Side-chain replacements in a minibinder against RsfS

The target is the ribosomal silencing factor RsfS from Bacteroidota: MEKTEKLVDTIIKGVQEKKGEEIVVINLTEIEGAIAKYFVICQGNSPTQVEAIASSIGDIVRESLHEKPIHVAGLGNNQWVAIDFSDVLVHVFLPETRTYYNLEMLWEDAKLTKIPNLD

The starting binder is: MKRAEEIFEKLKAIRAGGGSQEEAYKEIVEFVKEKRKEQPDNPIVQQMKKLVDGMDDAVKNLGYKSSMLHEHLLGFRIYLALYIRRERRANQ

Modelled complex:
């Protein structure tokens, strides 16, 4: 398993640990000039849950892979938290904010994988 | 198209820790204003406008050097890359 795919899998576990939902992975690896290899998009149902999901992602990646994000934005308001791991860009939204920005419109041009919600 | 690519290069510099957030922001505002006139129904341009609205708020409330503006500039890069890709494909 390549390092970046391991990072994506680890991020997904962090999302699931805090019951993040509607996880979508956008694979950009075959798109020339793409700004990252993967996007990971998910949501929490409250600002508190969004923050918990973002913290969980940071914690599990640090513990399992010894990596830190190069940038994190949106903490505090927790409407949209973006976590930049260089090759992987993670977006944790409230549902209304996710619909508003519609980052998933990239799915026409890239391979999109939906990760089922946990029960 | 050439202007879009120039803005994209400025955003690469900002992600690398260089460049000017103020200059990039101002160029993006004018670029999106122009594209909204030329292509009002383009969904990518419509999303770009939403990002500019977020940038405007960040500048007004937090200033040109804020981390919130930085994040919106990096988010805008996502839409700009998609815009450039689709414009090239439409012209083939």
């Amino acid at each position: 398993m390549e390092k970046t795919e391991k990072l994506v899998d680890t991020i997904i576990k962090g999302v699931q640990e805090k019951k993040g939902e509607e996880i979508v992975v956008i694979n950009l690896t075959e798109i020339e000039g793409a700004i990252a290899k993967y996007f990971v998009i998910c949501q929490g149902n409250s600002p508190t849950q969004v923050e918990a999901i973002a913290s969980s992602i940071g914690d599990i990646v640090r513990e399992s892979l010894h990596e830190k994000p190069i940038h994190v934005a949106g903490l505090g308001n927790n409407q949209w938290v973006a976590i930049d791991f260089s090759d992987v860009l993670v977006h944790v939204f409230l549902p209304e904010t996710r619909t508003y920005y519609n980052l998933e419109m990239l799915w026409e041009d890239a391979k999109l994988t939906k990760i089922p919600n946990l029960d | 198209m050439k202007r879009a690519e120039e803005i994209f290069e400025k955003l690469k510099a900002i992600r690398a820790g260089g460049g000017s957030q103020e200059e990039a922001y101002k160029e993006i505002v004018e670029f999106v204003k122009e594209k909204r006139k030329e292509q009002p129904d383009n969904p990518i341009v419509q999303q770009m406008k939403k990002l500019v609205d977020g940038m405007d708020d960040a500048v007004k409330n937090l200033g040109y050097k804020s981390s919130m503006l930085h994040e919106h500039l990096l988010g805008f890069r996502i839409y700009l890359a998609l815009y450039i890709r689709r414009e090239r494909r439409a012209n083939q």

All structures here are predictions, and every change in binding is a computational model's estimate, with nothing measured.

The first mutant is F8A, in helix 1 of the binder, where the phenylalanine rests against target I35. Predicted affinity is essentially unchanged. Alanine makes no consistent contact with the target, which suggests that the ring's contact is dispensable. The parent sequence keeps F8.

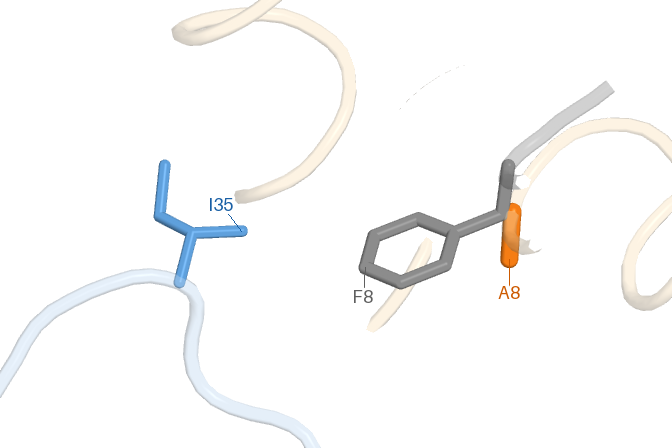
F8A beside target I35, with the old side chain gray, the new one orange and target residues blue. The close-ups each come from a single predicted structure, whose polar contacts are dashed; the description keeps to bonds found in a majority of the models.

Y79L replaces a helix 4 tyrosine that hydrogen-bonds to the backbone of target Y101 and lies against L103 and M105. Computed binding goes down, and tyrosine stays. The leucine cannot be placed reliably, so it is only an inference that a shorter, branched side chain fills this site poorly.

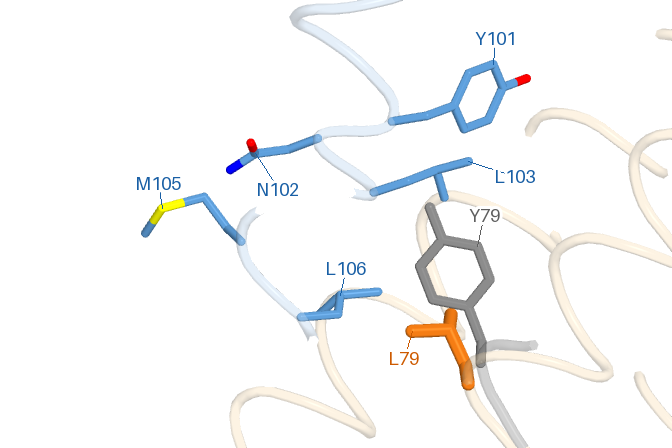
Y79L with target Y101, L103 and M105.

Also in helix 4, R77L replaces an arginine that only grazes target I35. Predicted affinity rises sharply, and this becomes the parent sequence. Leucine settles against I35, binder R15 and S67 gain hydrogen bonds to the target backbone at I35 and G74 respectively, and binder H72 meets target W80. Removing a long, charged side chain from beside a hydrophobic residue probably lets the whole binder seat better.

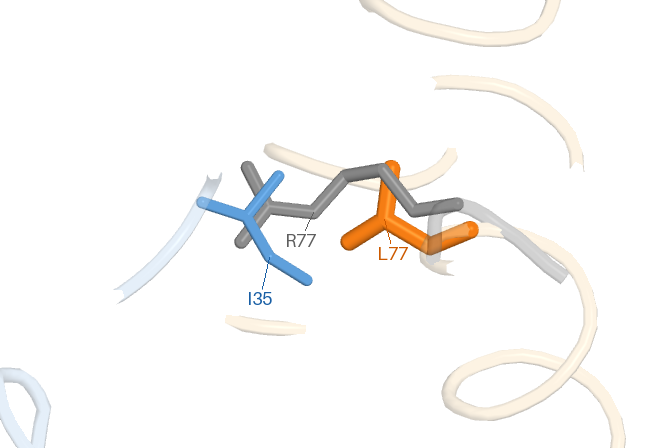
R77L beside target I35.

G75W puts tryptophan at a helix 4 glycine that just brushes target W80. The mutant comes out behind in the prediction and is dropped. The indole reaches target A73, G74 and W80, but nearby contacts rearrange: binder L51 leaves W80, and binder S67 loses its hydrogen bond. The bulk seems to displace useful neighbours.

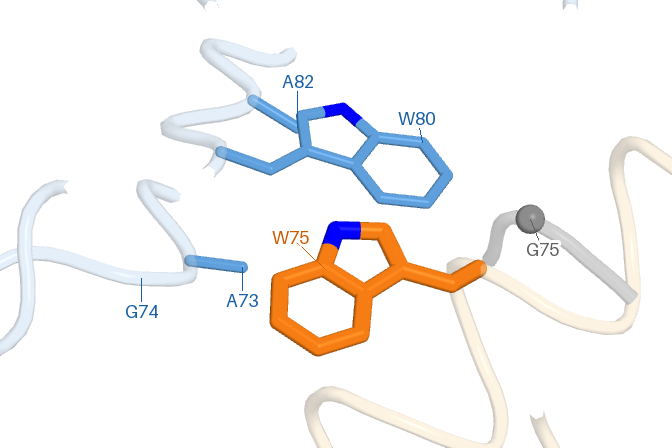
G75W with target A73, G74 and W80.

In helix 1, R15N replaces an arginine that forms a salt bridge with target D84 and hydrogen-bonds to the backbone of I35 and S86. Computed binding goes down steeply, so R15 is retained. The asparagine's position is uncertain, but a short, neutral amide is unlikely to span those partners and cannot form the salt bridge.

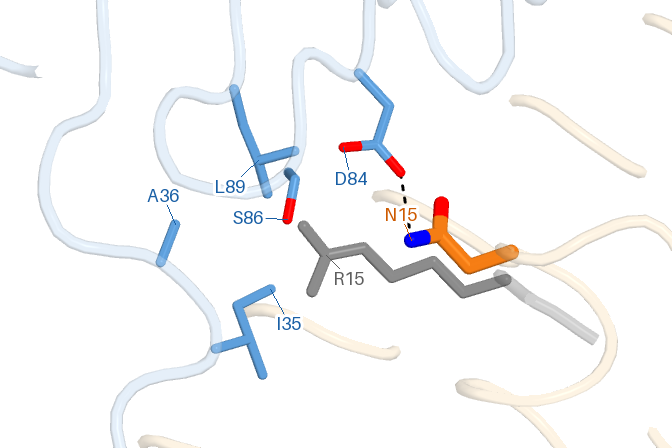
R15N with target I35, D84 and S86.

F8I exchanges the binder's ring on target I35 for a branched aliphatic side chain. Predicted affinity falls, and F8 stays. Isoleucine has no lasting target contact, but neither did the tolerated alanine, so the contacts do not explain the loss.

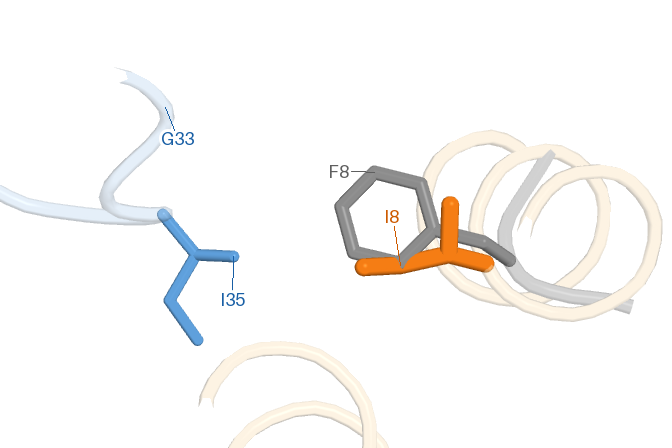
F8I near target G33 and I35.

L51I alters a helix 3 leucine lying against target W80 and Y101. This one comes out behind in the prediction and is set aside. Isoleucine keeps Y101 but loses W80, presumably because branching closer to the backbone gives the wrong shape to touch both rings.

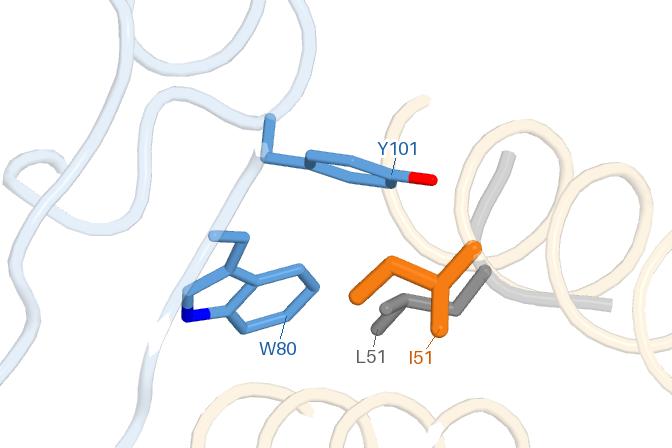
L51I with target W80 and Y101.

Earlier in helix 3, P43E replaces a proline that has no persistent contact with the target. Computed binding goes up, and E43 joins L77 in the parent sequence. The glutamate only skims target L106, too little to explain the gain; a change in local backbone geometry or charge may contribute.

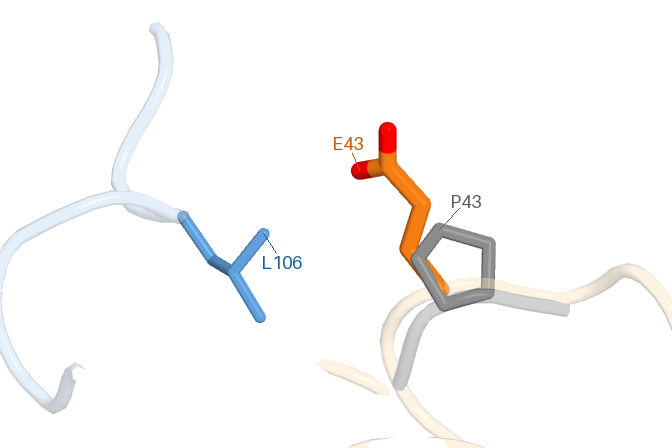
P43E near target L106.

Y79F removes the hydroxyl from the binder tyrosine, which now hydrogen-bonds to the backbone of target Y101 and N102 and touches L103. Predicted affinity falls, leaving the parent sequence as it is. Phenylalanine lies against target L103 and M105 without those hydrogen bonds, while binder H70 shifts its contacts and binder L74 leaves target L89. Either the missing bonds or the altered seating could be responsible.

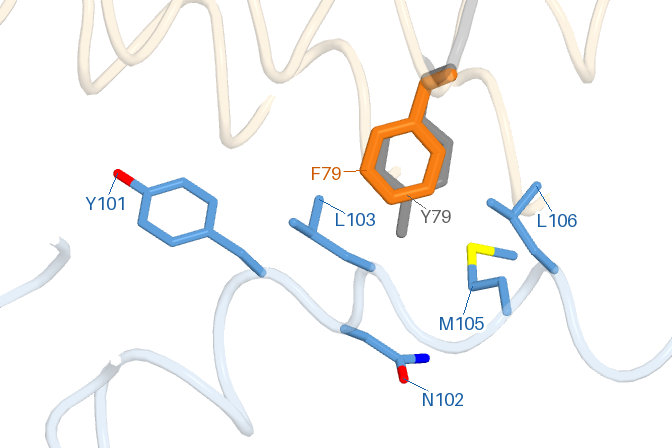
Y79F with target Y101, N102, L103 and M105.

L74F enlarges the helix 4 leucine that sits on target L89. The mutant comes out far behind in the prediction and is discarded. The ring touches target A82, D84 and L89, but binder R15 loses its packing against D84, L51 its contact with target W80, and S67 its hydrogen bond. As with G75W, extra bulk appears to gain local contacts at the expense of others.

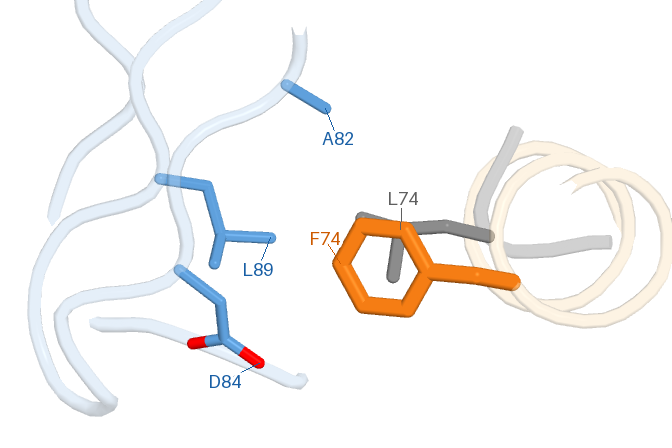
L74F with target A82, D84 and L89.

A turn away on the same helix, E71L replaces a glutamate lying against target W80. Computed binding goes up by a wide margin, and L71 is carried forward. Leucine covers target A73, W80 and A82, although binder H70 and H72 give up contacts with A73 and W80 respectively. This nonpolar patch likely prefers a hydrocarbon to a carboxylate, which is costly to strip of water.

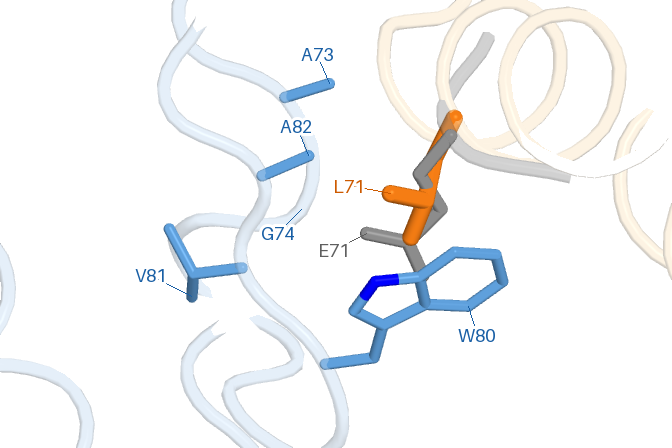
E71L with target A73, W80 and A82.

Further along helix 4, R85H replaces an arginine that touches target I31 and forms a salt bridge with D109. Predicted affinity holds about level, and R85 stays. Histidine keeps the I31 contact and hydrogen-bonds to D109, apparently an adequate substitute for the ion pair.

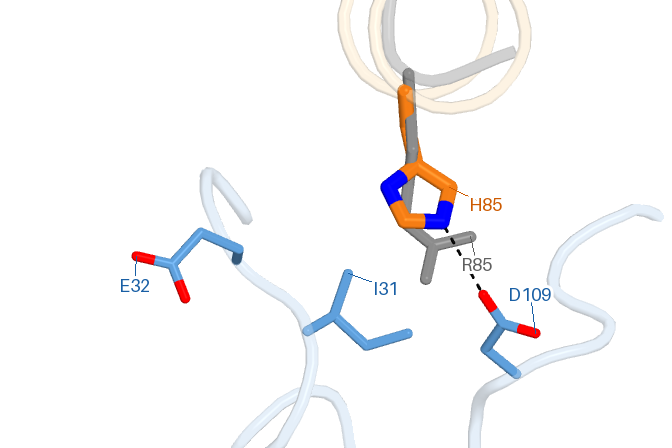
R85H with target I31 and D109.

Y79F is next made in the parent sequence carrying L71, where the tyrosine bonds to the backbone of target Y101 and N102 and touches L103 and L106. Computed binding hardly moves, and tyrosine is kept. Phenylalanine holds both leucines, and binder Q47 gains a hydrogen bond to the backbone of target Y100. The hydroxyl's value thus seems to depend on the surrounding interface.

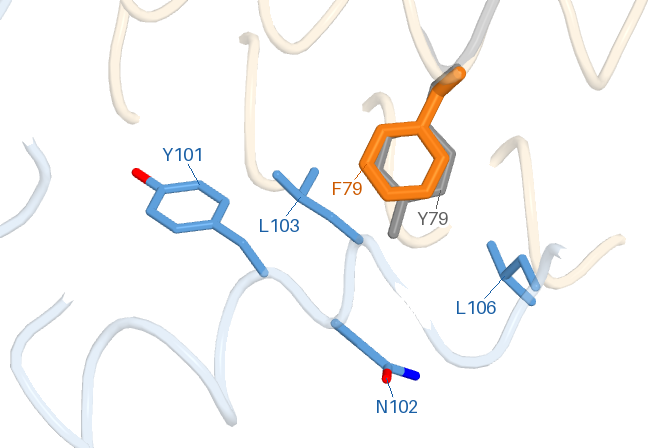
Y79F with target Y101, N102, L103 and L106.

In helix 3, Q47Y replaces a glutamine hydrogen-bonded to the backbone of target Y101. The mutant comes out about even in the prediction and is not adopted. Tyrosine lies along target Y101, N102 and L106 and hydrogen-bonds to N102, which may simply offset the lost backbone bond.

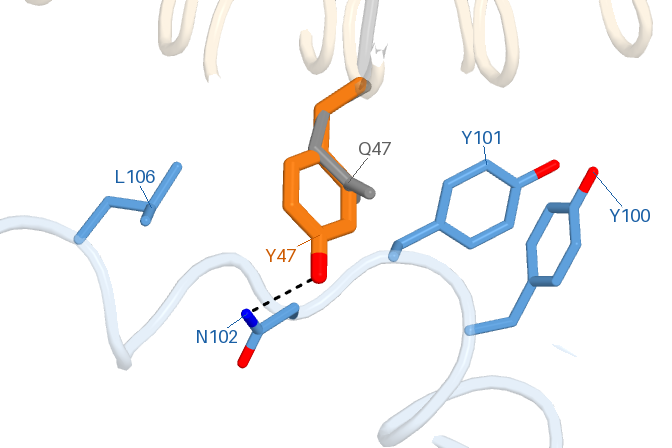
Q47Y with target Y101, N102 and L106.

F8I is repeated in the current parent sequence, whose phenylalanine still rests on target I35. This time predicted affinity is about the same, and F8 remains. Isoleucine again finds no stable partner, so its earlier penalty appears to depend on the background.

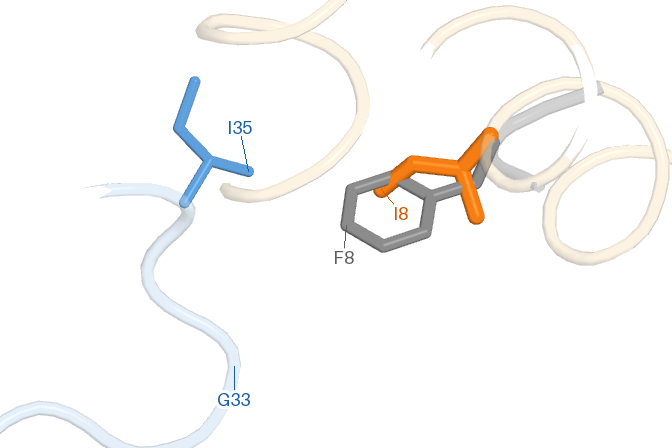
F8I with target G33 and I35.

L77Q puts a neutral polar side chain in place of the binder leucine on target I35. Computed binding shows no clear change, and leucine is retained. Glutamine also lies against I35, joined by binder I78. The large gain from R77L may therefore owe more to losing arginine than to leucine's hydrophobicity.

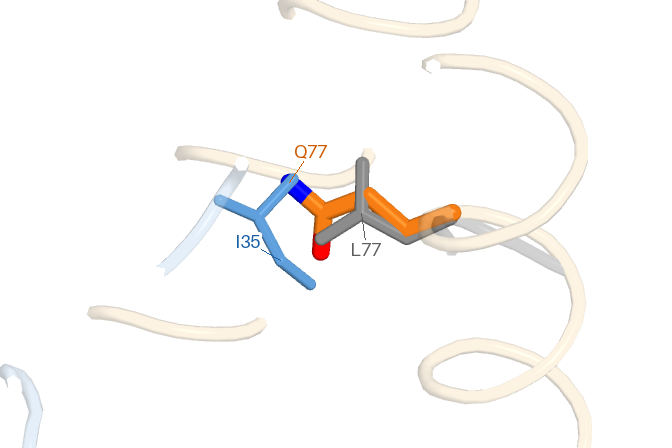
L77Q beside target I35.

M68I replaces a helix 4 methionine that touches target N77. The prediction puts it roughly level with the parent sequence, which keeps M68. Isoleucine holds N77 and adds target G74, suggesting that this loop accommodates either shape.

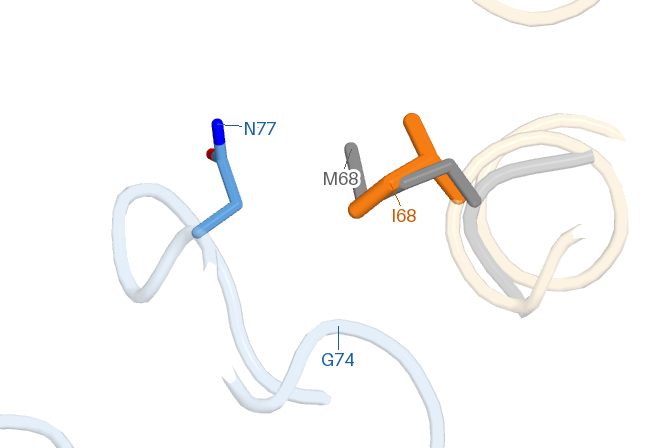
M68I with target G74 and N77.

R15A truncates the binder arginine that pairs with target D84, lies against L89 and bonds to the backbone of I35 and S86. Predicted affinity falls a long way, and the mutant is rejected. Alanine makes no sustained contact; despite small additions elsewhere, binder S67 loses its hydrogen bond and binder L71 loses target A82. Together with R15N, this points to a need for arginine's reach, charge and multiple hydrogen-bond donors.

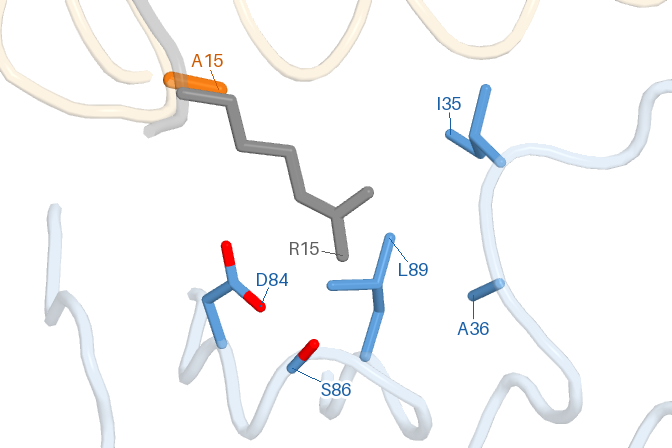
R15A with target I35, D84, S86 and L89.

The best design of the series carries P43E, E71L and R77L, has a confidently modelled interface, and comes out far ahead of the start in the prediction: MKRAEEIFEKLKAIRAGGGSQEEAYKEIVEFVKEKRKEQPDNEIVQQMKKLVDGMDDAVKNLGYKSSMLHLHLLGFLIYLALYIRRERRANQ

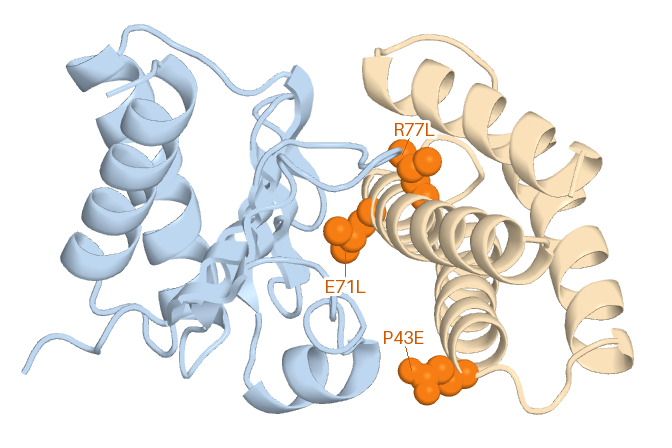
The final complex, with the target pale blue, the binder pale orange and the side chains that differ from the start as orange spheres.

Against RsfS, the predictions favor an arginine at binder position 15 to engage target D84 and the nearby backbone, together with well-fitted hydrophobic side chains: leucine at 71 on target A73, W80 and A82, at 51 on W80 and Y101, and at 74 on L89. They favor an uncharged residue at binder 77 beside target I35, with leucine or glutamine serving, and an aromatic ring at 79 against target L103, tyrosine being the safer choice. Glutamate is preferred to proline at binder 43 for unclear reasons, while positions 8, 47, 68 and 85 allow some variation. The things to avoid in the binder are shortening R15, glutamate at 71, arginine at 77, isoleucine at 51, leucine at 79, and large rings at 74 or 75, where added contacts come with lower predicted affinity.